Engineer: The target is a DUF2442 domain-containing protein from Pseudomonadota.

Target sequence: MDWDVVKVKPLDGYRLHLKLADGKEGIVDLTPLLSKKGFQELQDRDYFCRVFPFLGALTWPNGQDISPEWVLEHLTPNTEEVPV

Starting minibinder sequence: NNGVISAEELAQITKDFKPPYREIRSLAYARGDRMTPQEKELYKKMRKAIKALVELYTAHQGQASDEEVLSRLIAVRELIGVAMAAYREWAAQQ

Analyst: All structures and outcomes here are computed predictions rather than measurements.

Engineer: Does R47L in the binder impair binding to the target?

Analyst: Yes, predicted binding is severely impaired. Arg47, on binder helix 2, hydrogen-bonds to the backbone of target Gly63, and with leucine there is no reliable placement of the binder. Leucine's side chain cannot donate that bond, which may explain the loss. The starting design remains the incumbent.

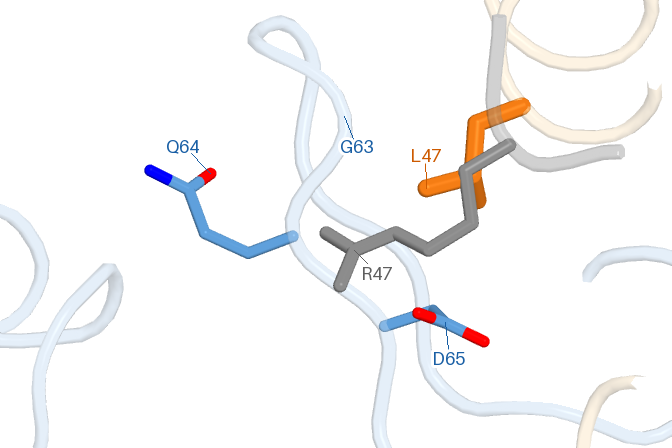
R47L near target Gly63, Gln64 and Asp65, with the old side chain gray, the new one orange and target residues blue. Each close-up shows one of several predicted models, with close polar atoms joined by dashes; the text follows the consensus of the predictions, so the two can differ.

Engineer: Can you tell me whether V54S damages the interface?

Analyst: Yes, predicted binding suffers greatly. Val54, on binder helix 2, rests against target Phe52 and Phe54, whereas the serine design has no dependable bound arrangement. A small polar side chain is probably a poor partner for those aromatic rings.

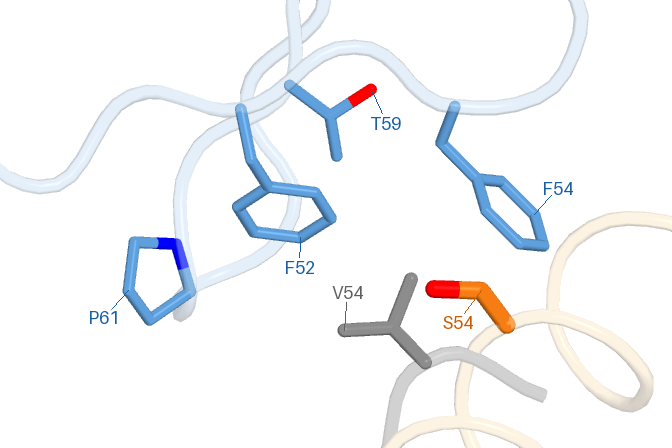
V54S beside target Phe52, Phe54, Thr59 and Pro61.

Engineer: Can Y29W be regarded as beneficial for engaging the target?

Analyst: No, it is predicted to be inconsequential, so tyrosine stays. Tyr29, on binder helix 1, lies against target Glu69, Trp70 and Glu73 and hydrogen-bonds to that last glutamate. Tryptophan meets target Ser67 and Trp70, while binder Arg25 loses its bond to the backbone of target Leu55. The larger ring may compensate for the missing hydrogen bonds.

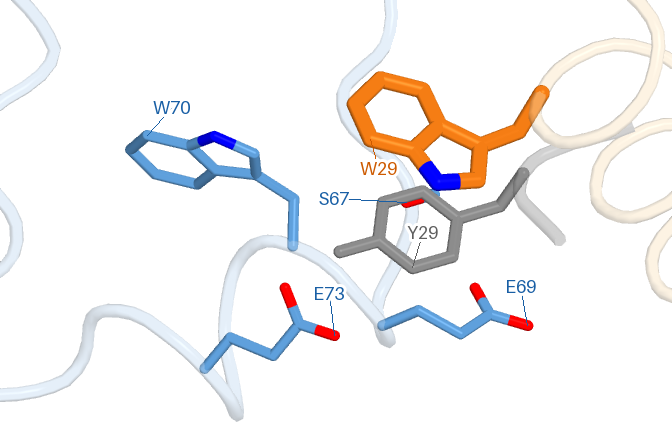
Y29W beside target Ser67, Glu69, Trp70 and Glu73.

Engineer: Is the R25Y design a stronger binder than the incumbent?

Analyst: No, it is predicted to be much weaker. Arg25, on binder helix 1, hydrogen-bonds to the backbone of target Leu55 and lies along target Ser67 and Pro68. The tyrosine design cannot be placed with confidence. A rigid, neutral ring presumably cannot replace a flexible, positive side chain near this acidic surface.

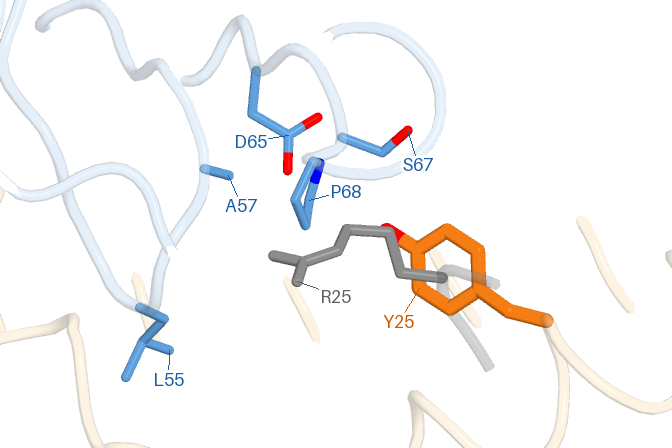
R25Y overlaid on the earlier design's pose, with target Leu55, Asp65, Ser67 and Pro68.

Engineer: Does R22P impair binding?

Analyst: Yes, modelled binding is badly impaired. Arg22, on binder helix 1, touches target Met1 and forms a salt bridge with target Asp4. With proline, the bound arrangement is uncertain. Proline removes the charge and lacks the backbone hydrogen a helix normally uses, so it may also distort this segment.

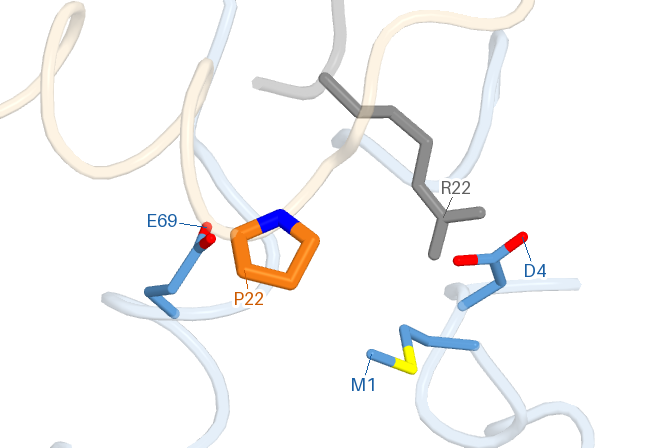
R22P overlaid on the earlier design's pose, with target Met1, Asp4 and Glu69.

Engineer: Would you be able to tell me whether E55F damages the interface?

Analyst: It is predicted to benefit binding, and this design becomes the incumbent. Neither glutamate nor phenylalanine at this helix 2 position holds a consistent target contact here. Nearby, binder Val54 gains contact with target Pro61, and binder Tyr57 with target Phe52. The benefit may be indirect, through the way the helix settles.

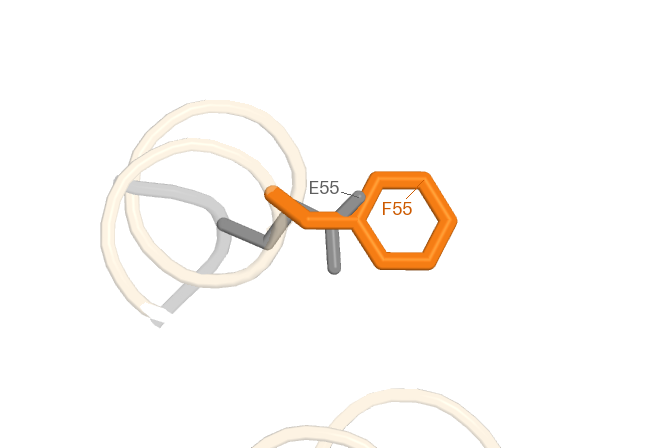
E55F on the binder, with no target residue close enough to be drawn.

Engineer: Can L53D be regarded as beneficial?

Analyst: No, it is predicted to be highly detrimental. Leu53, on binder helix 2, sits against target Phe54, and the aspartate design yields no trustworthy pose. Burying a carboxylate against an aromatic ring would cost it its surrounding water, a likely reason for the decline.

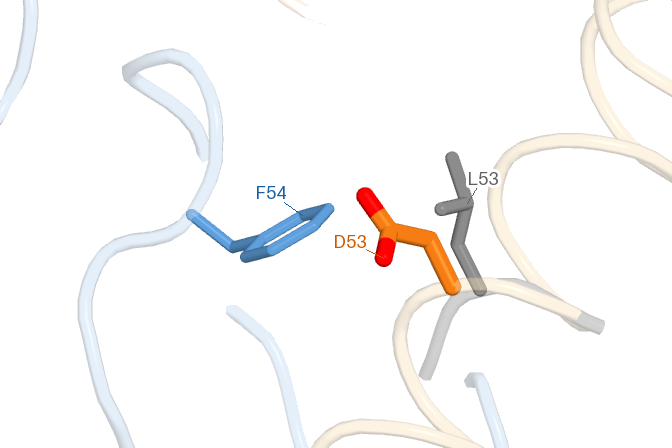
L53D beside target Phe54.

Engineer: Is the T14L design a stronger binder than the incumbent?

Analyst: No, the two are about equivalent in the predictions, so threonine stays. Thr14, on binder helix 1, only grazes target Leu55, and leucine finds no lasting contact. This position seems too peripheral for the added hydrophobic surface to matter.

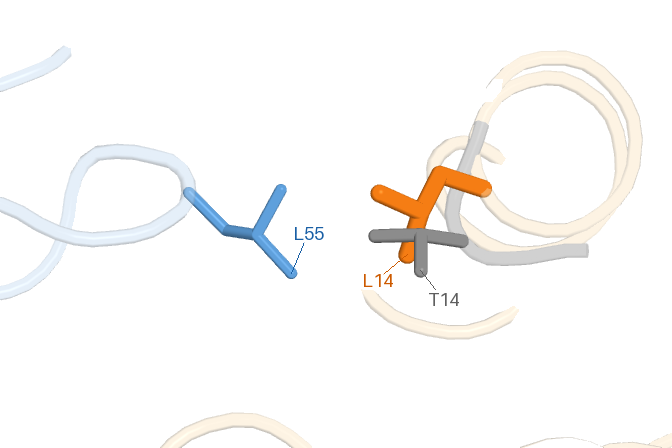
T14L near target Leu55.

Engineer: Does R22K impair binding?

Analyst: No, predicted binding is left intact, though the incumbent keeps arginine. Lysine preserves the salt bridge to target Asp4 and gives up the contact with target Met1. Set beside the proline result, this suggests that a positive, helix-compatible residue is enough here.

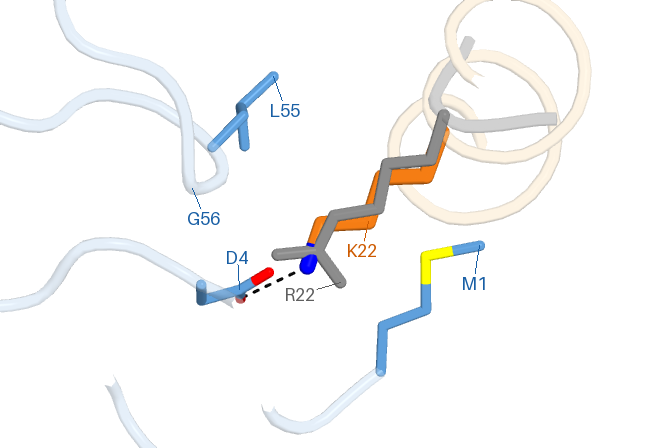
R22K with target Met1, Asp4, Leu55 and Gly56.

Engineer: Can you tell me whether I50F damages the interface?

Analyst: It is predicted to benefit binding greatly, and it joins E55F in the incumbent. Ile50, on binder helix 2, only brushes target Leu55 and Asp65, whereas phenylalanine nestles against target Phe54, Leu55, Thr59 and Asp65. Binder Arg25 also gains a salt bridge to target Asp65, and binder Thr58 reaches target Phe52. The ring appears to fill space that isoleucine leaves open.

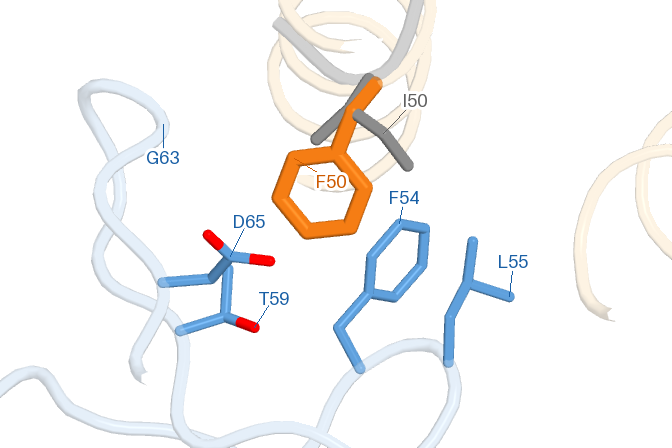
I50F among target Phe54, Leu55, Thr59, Gly63 and Asp65.

Engineer: Can K18L be considered beneficial for engagement?

Analyst: No, it makes little predicted difference, and lysine stays. Lys18, on binder helix 1, pairs with target Asp4 and touches target Leu55; leucine keeps only the latter contact. Other contacts shift: binder Phe17 and Phe50 lose target Leu55, for example, while binder Arg22 gains a bond to its backbone. The salt bridge seems dispensable, perhaps because such gains offset the losses.

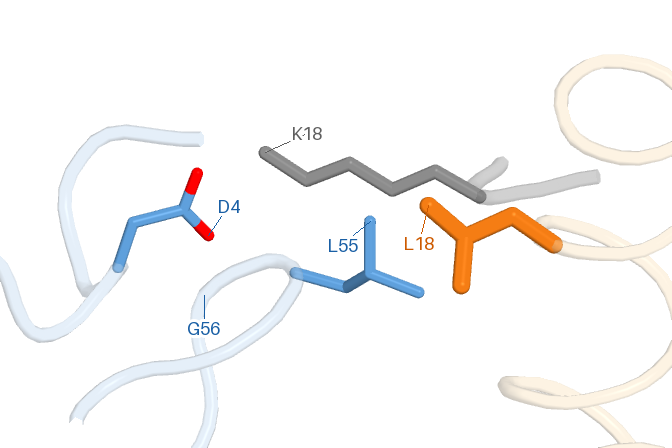
K18L beside target Asp4, Leu55 and Gly56.

Engineer: Is the Y29N design a stronger binder than the incumbent?

Analyst: No, it is predicted to be weaker. Binder Tyr29 now spans target Ser67, Glu69, Trp70 and Glu73, with its hydrogen bond to the last. Asparagine reaches only target Ser67, and binder Arg22 replaces Arg25 against target Pro68. Since tryptophan is tolerated without that hydrogen bond, lost aromatic surface is the likelier cause.

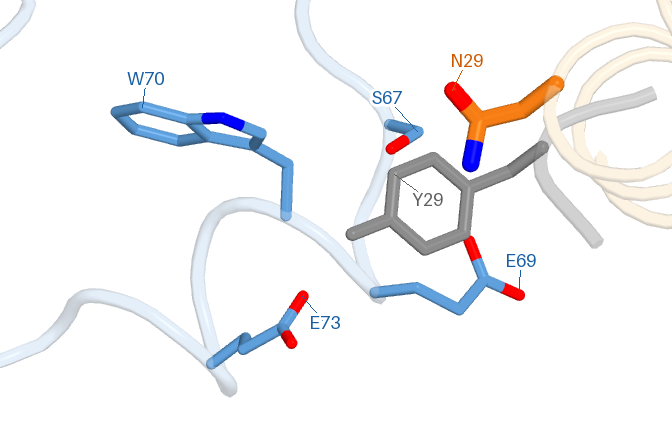
Y29N with target Ser67, Glu69, Trp70 and Glu73.

Engineer: Does Y21I impair binding?

Analyst: Yes, computed binding is impaired. Tyr21, on binder helix 1, hydrogen-bonds to target Asp65, while isoleucine merely skims target Leu55. Losses elsewhere include the bond from binder Arg47 to the backbone of target Gly63. Tyrosine's reach and hydroxyl probably help organize the polar contacts around this target loop.

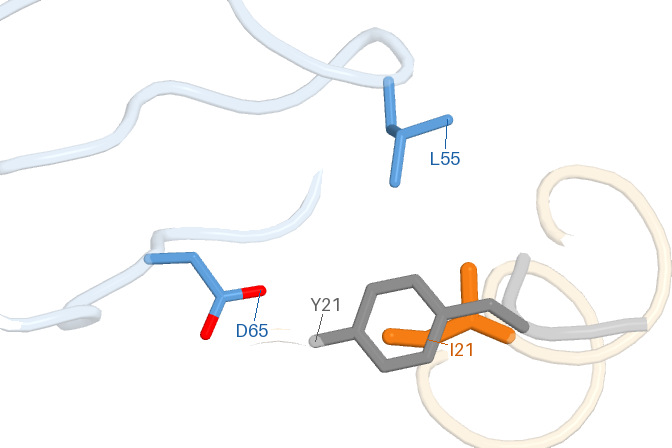
Y21I near target Leu55 and Asp65.

Engineer: Could you tell me whether V54F damages the interface?

Analyst: Yes, binding is expected to suffer heavily. Binder Val54 now fits against target Phe54, Thr59, Pro61 and Gly63, and phenylalanine keeps all but the glycine. Binder Arg47 loses its bond to that glycine, and binder Arg25 switches its salt bridge from target Asp65 to Glu69. The ring may crowd the site and displace its neighbors. Together with the serine result, this suggests a need for something compact and nonpolar.

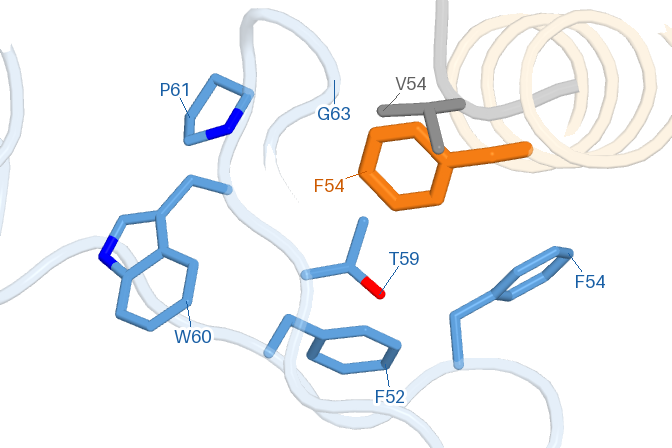
V54F among target Phe52, Phe54, Thr59, Trp60, Pro61 and Gly63.

Engineer: Can Y29E be regarded as beneficial?

Analyst: No, it is detrimental in the predictions. The broad contact of binder Tyr29 and its bond to target Glu73 give way to glancing contact with target Ser67 and Trp70. Nearby target glutamates may repel the new charge, but neutral asparagine also falls behind, so loss of the ring is the simpler inference.

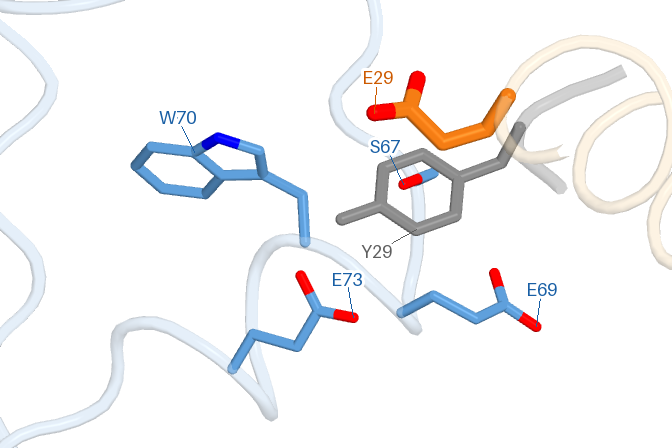
Y29E beside target Ser67, Glu69, Trp70 and Glu73.

Engineer: Is the R47P design a stronger binder than the incumbent?

Analyst: No, its predicted binding is far weaker. In the incumbent, binder Arg47 bonds to the backbone of target Gly63 and forms a salt bridge with target Asp65. Proline makes no persistent target contact. It may strain helix 2, but helix-friendly leucine also fares very poorly, which points to the loss of arginine's polar contacts.

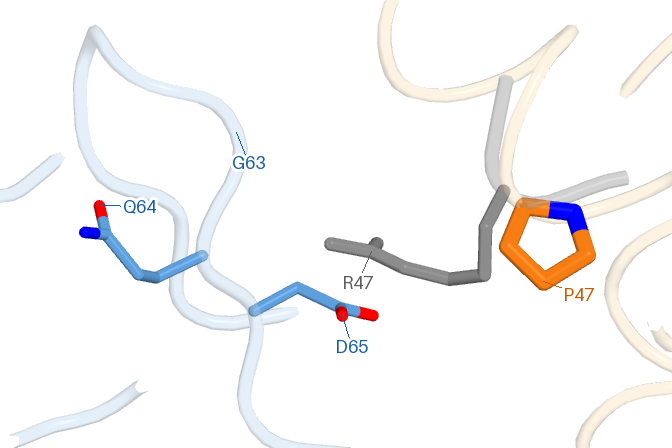
R47P near target Gly63, Gln64 and Asp65.

Engineer: Does T58V impair binding?

Analyst: No, it improves predicted binding and is carried into the incumbent. Thr58, on binder helix 2, touches target Phe52 and Pro61, while valine touches only the proline, so the contacts do not explain the gain. Replacing a hydroxyl with a methyl group may simply suit these nonpolar surroundings.

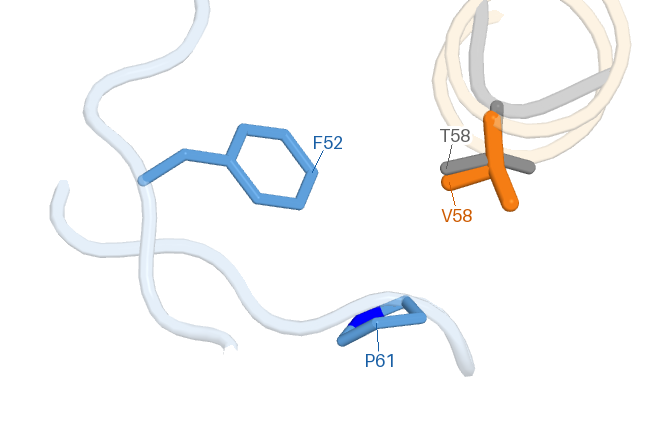
T58V beside target Phe52 and Pro61.

Engineer: Can you tell me whether F50R damages the interface?

Analyst: Yes, predicted binding suffers, and phenylalanine stays. Arginine trades the ring's broad packing for hydrogen bonds to target Thr59 and the backbone of target Phe54, plus a salt bridge to target Asp65. Meanwhile, binder Tyr21 and Arg25 lose their bonds to that aspartate. The new arginine may be competing for a partner that is already well served.

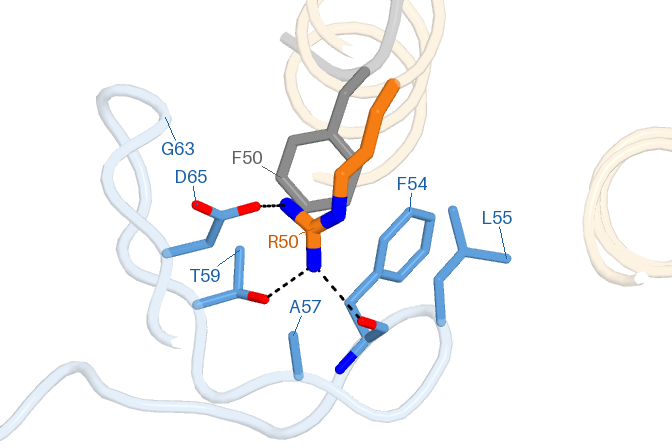
F50R among target Phe54, Leu55, Thr59 and Asp65.

Engineer: Which design is best overall?

Analyst: The I50F/E55F/T58V design, which ranks far above the start and has a confidently predicted interface.

Final sequence: NNGVISAEELAQITKDFKPPYREIRSLAYARGDRMTPQEKELYKKMRKAFKALVFLYVAHQGQASDEEVLSRLIAVRELIGVAMAAYREWAAQQ

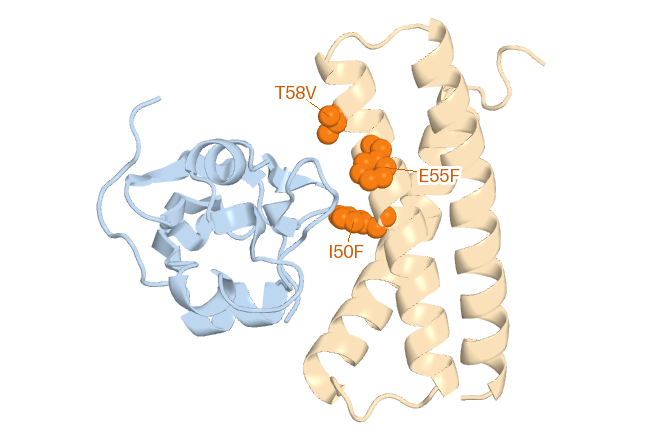
The whole final complex, with the target pale blue, the binder pale orange and the I50F/E55F/T58V side chains as orange spheres.

Engineer: What does this target want from a binder?

Analyst: The predictions favor a nonpolar face on binder helix 2 against target Phe52, Phe54, Leu55, Thr59 and Pro61. On the binder, that means an aromatic Phe50, a hydrophobic Leu53 and compact Val54 and Val58, with Tyr57 alongside. Binder Phe55 is also favored and touches target Asn62 in the final model, though its benefit may be indirect.

They also favor a polar network in which binder Tyr21, Arg25 and Arg47 converge on target Asp65, with the last also bonding to the backbone of target Gly63. Binder position 29 suits a large aromatic ring against target Trp70. Position 22 accepts arginine or lysine near the target's acidic N-terminal stretch, pairing with target Asp2 in the final model, while binder positions 14 and 18 tolerate leucine.

On the binder, the predictions argue against proline at 22 or 47, replacing Arg25 or Arg47 with neutral residues, and giving up the rings at 21 and 29. They likewise disfavor trading the nonpolar side chains at 50 or 53 for charged ones, and making position 54 either polar or bulky.